Target: phage tail assembly protein from Bradyrhizobium.

Target sequence: MTKRVENVSEENKPETLAPYPLLKPIKSYGDEVRSILMRKPNGSDLLAIGNPVIFSPHIDPPRLEHDLSKVLQMVARISTPSIPSTSLAELDPQDIVGLAWHISPFFTPAR

Starting nanobody, numbered sequentially rather than by an antibody scheme: QVQLQESGGGLVQAGGSLRLSCAASGGTLIAYNLAWFRQAPGKAREFAAGIAPGDGRTDYEDSVKGRFTISRDNAKNTMYLQMNSLKPEDTAVYYCAAFHGGPIYTVRDEDYVDYWGKGTQVTVSS

This is the structural model for those sequences.
Amino acid sequence: MTKRVENVSEENKPETLAPYPLLKPIKSYGDEVRSILMRKPNGSDLLAIGNPVIFSPHIDPPRLEHDLSKVLQMVARISTPSIPSTSLAELDPQDIVGLAWHISPFFTPAR
Amino acid sequence: QVQLQESGGGLVQAGGSLRLSCAASGGTLIAYNLAWFRQAPGKAREFAAGIAPGDGRTDYEDSVKGRFTISRDNAKNTMYLQMNSLKPEDTAVYYCAAFHGGPIYTVRDEDYVDYWGKGTQVTVSS
Repeated sequence: MTKRVENVSEENKPETLAPYPLLKPIKSYGDEVRSILMRKPNGSDLLAIGNPVIFSPHIDPPRLEHDLSKVLQMVARISTPSIPSTSLAELDPQDIVGLAWHISPFFTPAR
Repeated sequence: QVQLQESGGGLVQAGGSLRLSCAASGGTLIAYNLAWFRQAPGKAREFAAGIAPGDGRTDYEDSVKGRFTISRDNAKNTMYLQMNSLKPEDTAVYYCAAFHGGPIYTVRDEDYVDYWGKGTQVTVSS
């Protein structure tokens, strides 16, 4: 059984983020990938991968940093269709940093 | 839910200046791309200025470049648009917008917007 259980209706699917356009395409399963489509993460994703965001709200100015290894693991987990970590390792470094910021709102505390 | 509220709009003579603010509640803006869009009477809403999270790289529509300056203050959870050398064609409702982060170039595309403000009117008289 896949993680997408049959009893989950179509209206219960996580919403997807707008596609992230890559500066440099990569290959995944023989196909060229020019943008990465991701579902919104949930609590099980956070527990499985850990928090890719390091938020320091109490310093001046506030700072938000990333654990880039966890960023790529999270992107691999939530990409639709799935993109393996080995393919993501071929990303341009600017795309890795951009993806880190793209997913960060989900892992930054609401005040 | 992030909620965005613009302020600072009004009536100003051509050549004058205004500073718009966009304050957020219900969440922090620190990880978002932020932008100002504007809608002139009878026209589609269009991108004016954007600012990325992190190092704060900016992007401007050609017609405002050199006159408008976008900035953000993460400690105050607020974005600003300093508008100098205003022209009658700058007359519009100005909307703040927040997007998931990423390359600055995505801020021009309304399809990426997660949250819109309510808009503030800017009127530039000749």

All structures and effects on binding described here are computed predictions, not measurements.

## Candidate 1: G101E

The starting nanobody is the first reference. In its CDR3, the Gly101 backbone hydrogen-bonds to target His102. Would G101E help or hurt the interaction?

Result: It is predicted to hurt badly. Glu101 lies against target Ala18 and bonds to its backbone, but the His102 bond is gone, and binder Ala31 leaves target Trp101. A long, charged side chain probably cannot fit here without displacing the loop.

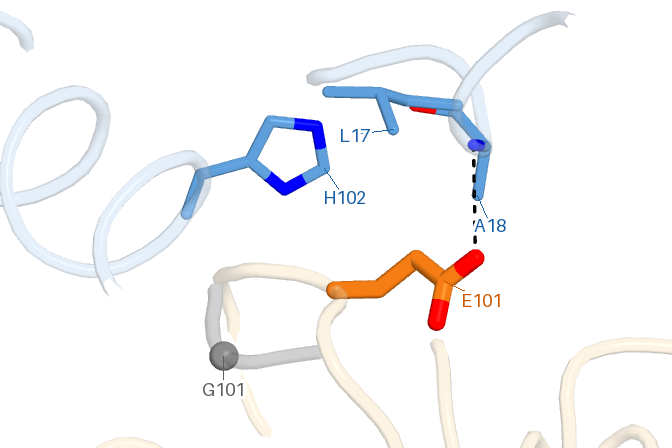
G101E near target Leu17, Ala18 and His102, with the old binder laid onto the new pose, the old side chain gray, the new one orange and target residues blue. Each close-up shows one of several predicted models, with close polar atoms joined by dashes; the text counts only contacts that most of the models share.

## Candidate 2: Y105R

Tyr105 in CDR3 has no consistent contact with the target. How does Y105R alter recognition?

Result: Predicted recognition improves, and Y105R joins the reference. Arg105 rests against target Pro21, perhaps because its flexible chain reaches the proline ring where a rigid aromatic group does not.

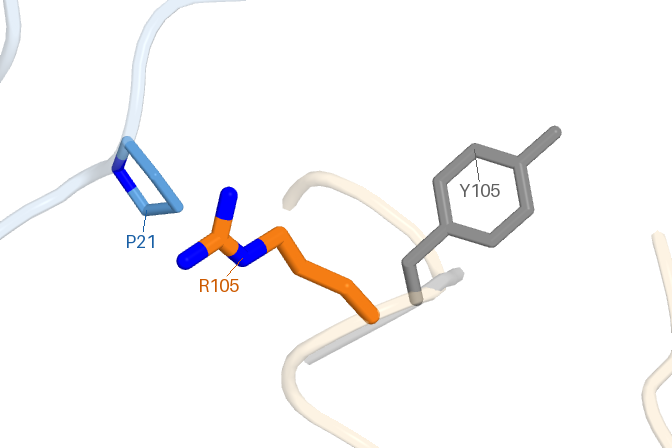
Y105R beside target Pro21.

## Candidate 3: I30F

Ile30 in CDR1 sits among target Phe55, Pro62, Arg63 and Leu64. If you tried I30F, what would you anticipate for binding?

Result: A large predicted decline. Phe30 keeps those partners and adds target Trp101, so the contacts alone do not explain it. This largely hydrophobic patch may fit a branched side chain better than a broad ring.

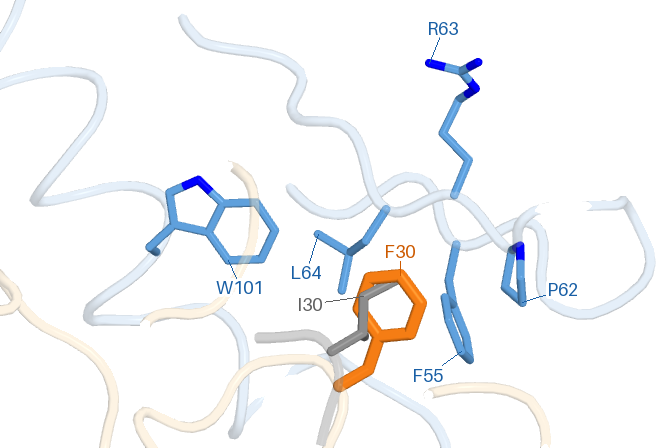
I30F among target Phe55, Pro62, Arg63, Leu64 and Trp101.

## Candidate 4: A31I+D111I+V113D

Ala31 in CDR1 touches target Trp101, Ser104 and Pro105, while Asp111 and Val113 in CDR3 have no regular partners. Would A31I+D111I+V113D help or hurt?

Result: It hurts greatly in the model. Ile31 trades target Trp101 for Leu64 and Thr108, and the binder shifts, its Ile30 losing target Phe55 and Pro62 and its Pro103 losing target Tyr20. Crowding at position 31 is plausible, although the other replacements, still without target contacts, could disturb CDR3.

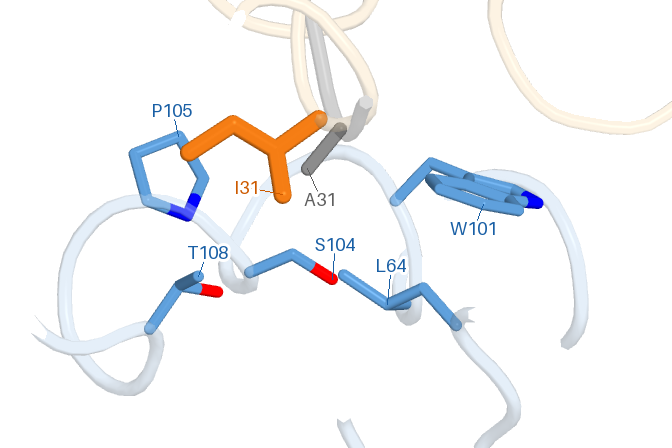
A31I with target Leu64, Trp101, Ser104, Pro105 and Thr108.

## Candidate 5: G26P+T28W

In CDR1, Gly26 grazes target Ala110 and Arg111, and Thr28 leans on target Phe55. How does G26P+T28W alter recognition?

Result: Modelled recognition improves, and both replacements enter the reference. Trp28 spans target Phe55, Pro57, Pro62, Thr108 and Arg111. Pro26 forms a backbone-to-backbone hydrogen bond with that arginine, which binder Asn77 now also touches. The broad indole probably covers surface that threonine cannot, though neither replacement is tested alone.

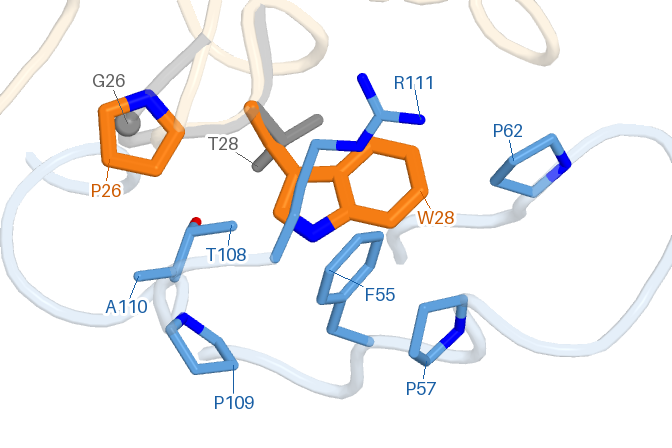
G26P+T28W with target Phe55, Pro57, Pro62 and Thr108 through Arg111.

## Candidate 6: G27E+Y32W+G102A

Binder Gly27 brushes target Arg111, binder Tyr32 rests on target Pro105, and binder Gly102 just reaches target Tyr20. What would you anticipate from G27E+Y32W+G102A?

Result: A decline in predicted binding. Trp32 keeps target Pro105 and Ala102 makes only marginal contact, but the pose moves and Glu27 meets target Pro62. Binder Pro26 loses its Arg111 bond, and Trp28 leaves target Pro57 and Pro62. These CDR1 losses may outweigh the contacts CDR3 gains.

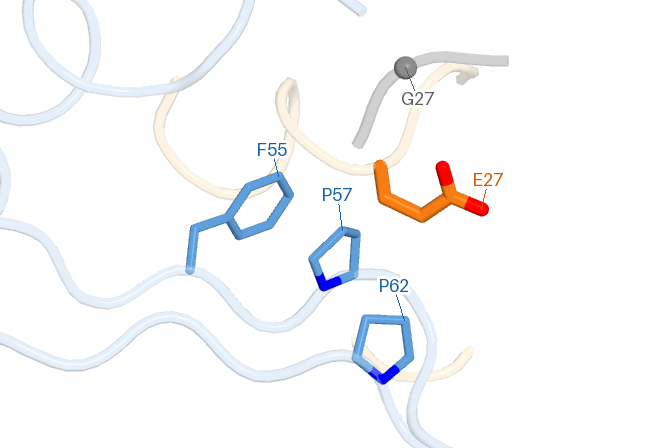
G27E near target Phe55, Pro57 and Pro62, with the old binder laid onto the new pose.

## Candidate 7: G27S

Gly27, between Pro26 and Trp28 in CDR1, only skims target Arg111. Would G27S help or hurt the interaction?

Result: It is predicted to hurt severely. No reliable pose emerges, so there are no contacts to explain why.

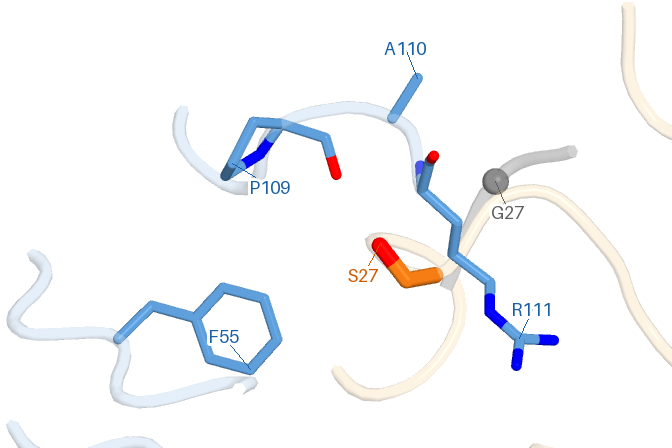
G27S laid onto the earlier design's pose, near target Phe55, Pro109, Ala110 and Arg111.

## Candidate 8: P26G+G102M+Y112I

Binder Pro26 shares a backbone bond with target Arg111. In CDR3, Gly102 grazes target Tyr20 and Tyr112 lies against target Ala18. How does P26G+G102M+Y112I alter recognition?

Result: Computed recognition improves, making this the reference. Met102 settles against target Tyr20 and Pro21, while Ile112 scarcely reaches Ala18. Gly26 keeps the Arg111 bond, which therefore needs no proline. Binder Trp28 and His100 gain hydrogen bonds to the backbones of target Pro109 and His102, respectively. Flexible, nonpolar methionine plausibly suits the tyrosine and proline rings, but the gain belongs to the whole set.

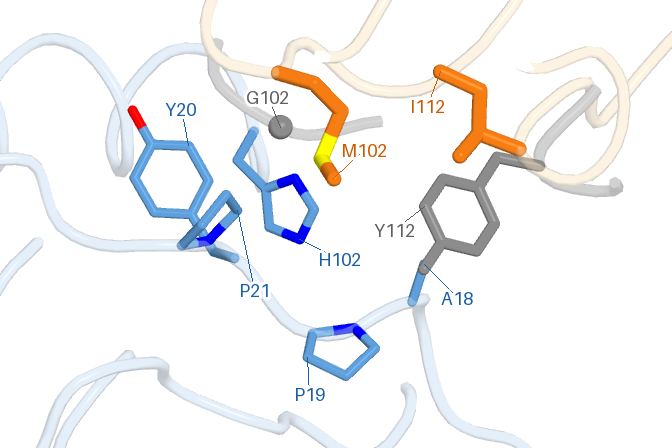
G102M+Y112I with target Ala18 through Pro21 and His102.

## Candidate 9: M102E+I112T

Binder Met102 covers target Tyr20 and Pro21, and binder Ile112 lightly touches target Ala18. If you tried M102E+I112T, what would you expect?

Result: A predicted decline. Glu102 keeps Pro21 but loses Tyr20, and Thr112 remains peripheral. Binder Arg105 gains a bond to the target Pro21 backbone, while binder His100 loses its bond to target His102. Glutamate may cover the rings less well than methionine.

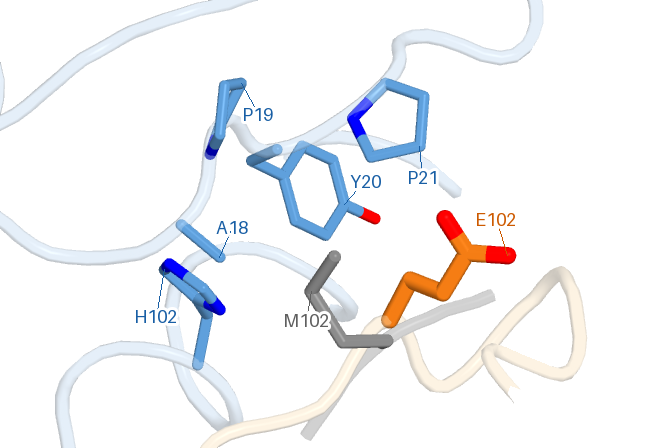
M102E with target Ala18 through Pro21 and His102.

## Candidate 10: W28T+V107I+I112Y

Binder Trp28 contacts target Phe55, Pro57 and Arg111 and bonds to the Pro109 backbone. In CDR3, Val107 has no regular partner and Ile112 grazes target Ala18. Would W28T+V107I+I112Y help or hurt?

Result: It hurts predicted binding. Thr28 reaches only target Phe55 and Thr108, and binder Gly26 loses its Arg111 bond. Tyr112 regains fuller contact with Ala18, and Ile107 adds none. Removal of the indole is the likeliest cause, in keeping with candidate 5.

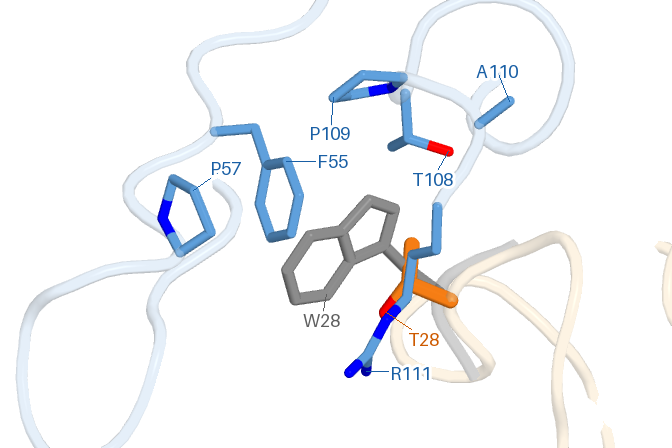
W28T with target Phe55, Pro57 and Thr108 through Arg111.

## Candidate 11: G27D+M102Q+P103T

Binder Gly27 skims target Arg111, while Met102 and Pro103 in CDR3 both lie against target Tyr20 and Pro21. How does G27D+M102Q+P103T alter recognition?

Result: Modelled recognition worsens sharply. Asp27 and Gln102 make only glancing contacts, and Thr103 has no lasting one. Binder Trp28 and His100 also lose their bonds to the target backbone. Making both CDR3 residues polar probably undoes a shared hydrophobic contact.

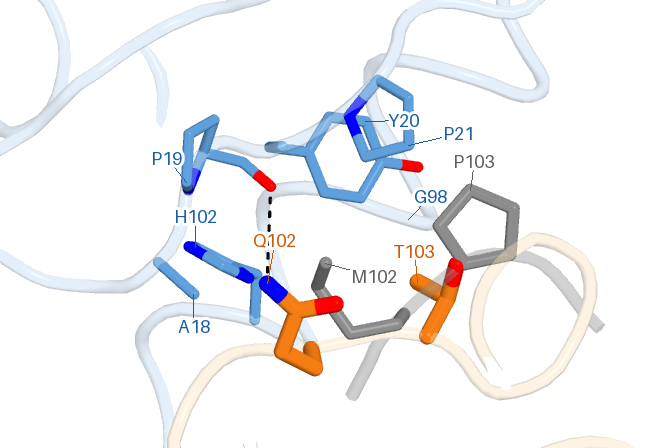
M102Q+P103T with target Ala18 through Pro21, Gly98 and His102.

## Candidate 12: Y32A+R105S

Binder Tyr32 rests on target Pro105, and binder Arg105 now only brushes target Pro21, Leu22 and Leu23. What would you anticipate from Y32A+R105S?

Result: A steep predicted decline. Neither shortened side chain holds a target contact, and the bond between binder Gly26 and target Arg111 disappears. Aromatic rings stack well against proline, so losing Tyr32 is probably costly, though candidate 2 suggests that Arg105 matters too.

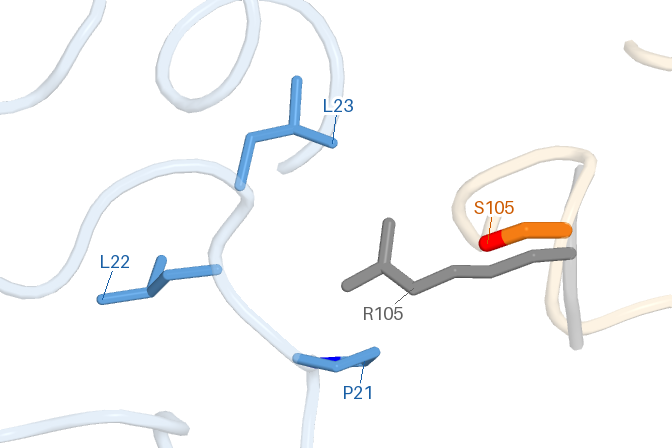
R105S near target Pro21, Leu22 and Leu23.

## Candidate 13: Y32I+H100M

Binder Tyr32 touches target Pro105. His100 in CDR3 nestles among target Leu17, His102, Pro105 and Phe106 and bonds to the His102 backbone. Would Y32I+H100M help or hurt?

Result: It is computed to hurt greatly. Ile32 still touches Pro105, but Met100 keeps only Pro105 and Phe106, and binder Gly26 loses its Arg111 bond. Methionine lacks histidine's ring and side-chain hydrogen-bond donor, which may explain part of the loss.

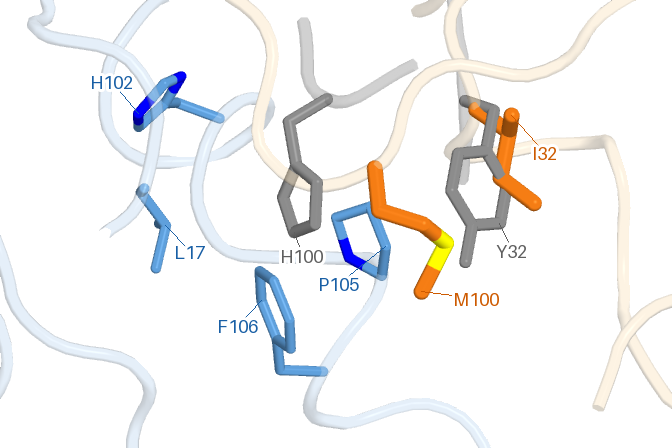
Y32I+H100M with target Leu17, His102, Pro105 and Phe106.

## Candidate 14: P53W+P103Y

Pro53 in CDR2 meets target Trp101, and Pro103 in CDR3 meets target Tyr20 and Pro21. How does P53W+P103Y alter recognition?

Result: Predicted recognition becomes much worse. Trp53 finds no partner beyond Trp101, Tyr103 falls out of contact, and binder Gly26 and His100 lose their hydrogen bonds to the target. The compact prolines may support loop shapes that large aromatics disrupt.

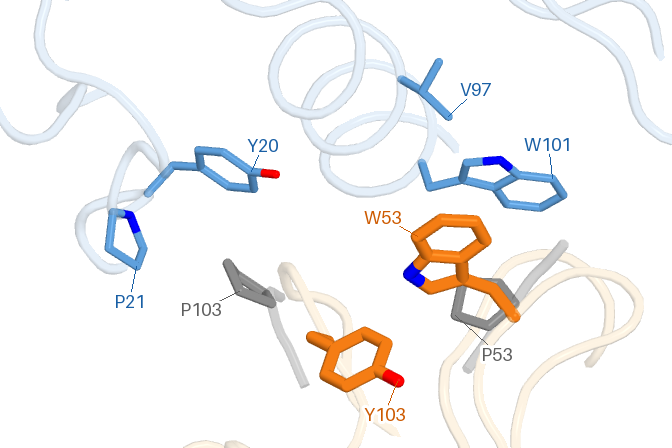
P53W+P103Y with target Tyr20, Pro21, Val97 and Trp101.

## Candidate 15: G27Q+M102T+P103F

Binder Gly27 borders target Arg111, and binder Met102 and Pro103 share target Tyr20 and Pro21. If you tried G27Q+M102T+P103F, what would you expect?

Result: A decline in modelled binding. Gln27 only skims the target's C-terminal stretch, Thr102 keeps just Pro21, and Phe103 disengages. Uncovering Tyr20 may contribute, as may the lost bonds to the backbones of target Pro109 and His102.

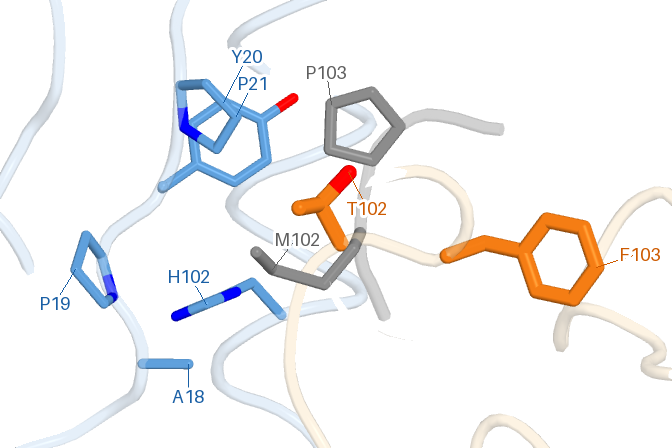
M102T+P103F with target Ala18 through Pro21 and His102.

## Candidate 16: P103F

Binder Pro103 sits against target Tyr20 and Pro21. Would P103F on its own help or hurt?

Result: It is predicted to hurt. Phe103 holds neither partner, and the hydrogen bond from binder His100 moves from target His102 to Ala18. This isolates the value of Pro103, which probably both fits the surface and positions its CDR3 neighbours.

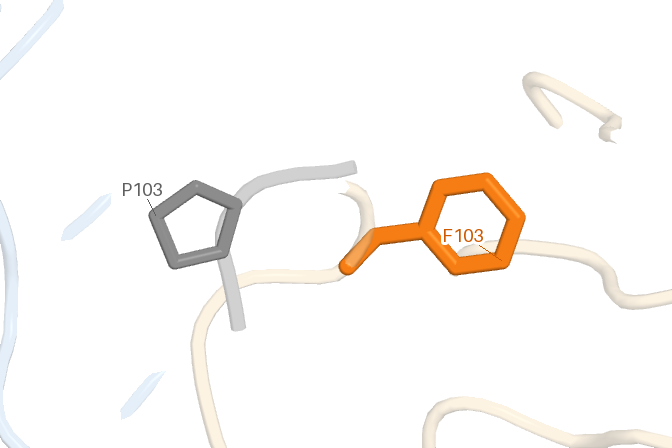
P103F with the old binder laid onto the new pose and no target residue near enough to draw.

## Candidate 17: G26P+P53Y

Binder Gly26 bonds to the backbone of target Arg111, and binder Pro53 lies against target Trp101. How does G26P+P53Y alter recognition?

Result: Computed recognition worsens. Pro26 keeps the bond and adds target Ala110, and Tyr53 keeps Trp101, but binder Trp28 loses its bond to target Pro109. Since an earlier reference accommodates Pro26, Tyr53 may be responsible, though the contacts do not settle it.

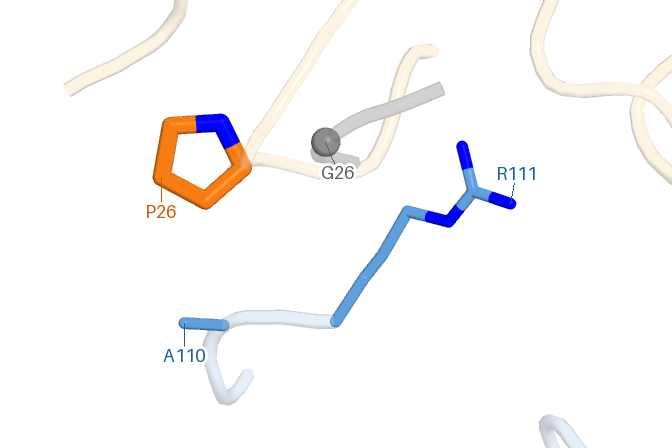
G26P beside target Ala110 and Arg111.

## Candidate 18: G27E+G101A+M102K

Binder Gly27 grazes target Arg111. In CDR3, the Gly101 backbone bonds to target His102, and Met102 covers target Tyr20 and Pro21. What would you anticipate from G27E+G101A+M102K?

Result: Essentially no predicted change, so the reference stays. Ala101 keeps the His102 bond and adds contact with target Trp101. That may offset the merely glancing contacts of Glu27 and Lys102 and the lost bond from binder Trp28 to target Pro109.

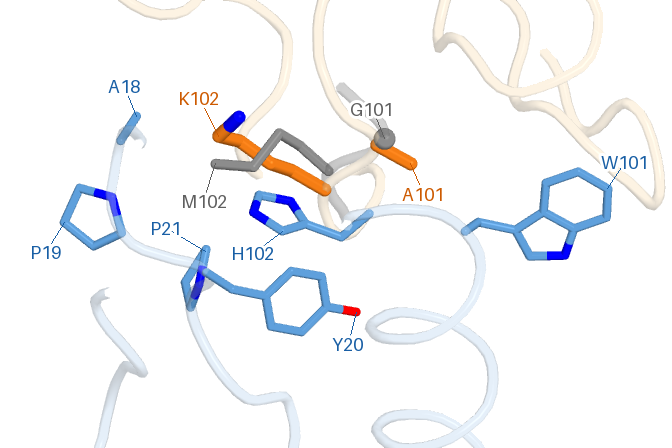
G101A+M102K with target Ala18 through Pro21, Trp101 and His102.

## The final design

Candidate 8 is the best overall, with predicted binding far better than at the start. It carries T28W+G102M+Y105R+Y112I, position 26 having returned to glycine.

Final sequence: QVQLQESGGGLVQAGGSLRLSCAASGGWLIAYNLAWFRQAPGKAREFAAGIAPGDGRTDYEDSVKGRFTISRDNAKNTMYLQMNSLKPEDTAVYYCAAFHGMPIRTVRDEDIVDYWGKGTQVTVSS

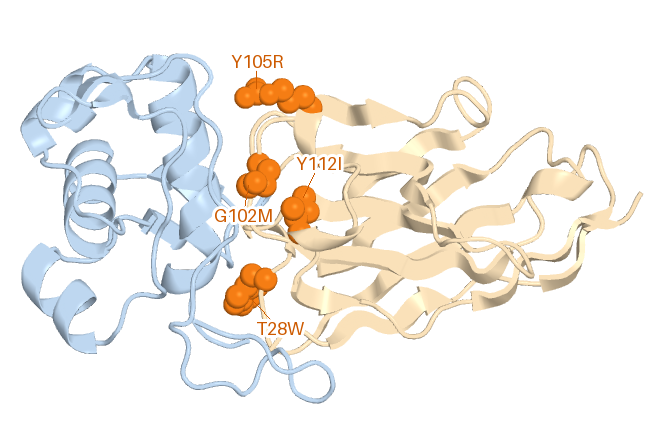
The whole final complex, with the target pale blue, the binder pale orange and side chains that differ from the start as orange spheres.

## What this target wants

The predictions favor a binder that covers the target's aromatic and proline rings with well-fitted nonpolar groups and hydrogen-bonds to its exposed backbone. In CDR1, that means tryptophan at 28 for target Phe55, Pro57 and Arg111, isoleucine at 30 for the patch around target Phe55 and Leu64, and probably a small Ala31 and aromatic Tyr32 for target Pro105. The binder backbone at 26 holds target Arg111, and compact Pro53 in CDR2 meets target Trp101.

In CDR3, the models favor His100 and a small residue at 101, both bonding to target His102, followed by Met102 and Pro103 over target Tyr20 and Pro21. Arginine is preferred to tyrosine at binder position 105, while Ile112 has no demonstrated benefit of its own.

The clearest things to avoid, each predicted to harm binding alone, are phenylalanine at binder position 30 or 103, glutamate at 101 and serine at 27. Glycine at 27 and methionine at 102 are the safest choices, although one combination replaces both at essentially no predicted cost. Extra bulk appears useful where it reaches uncovered surface, and costly where a compact residue already fits.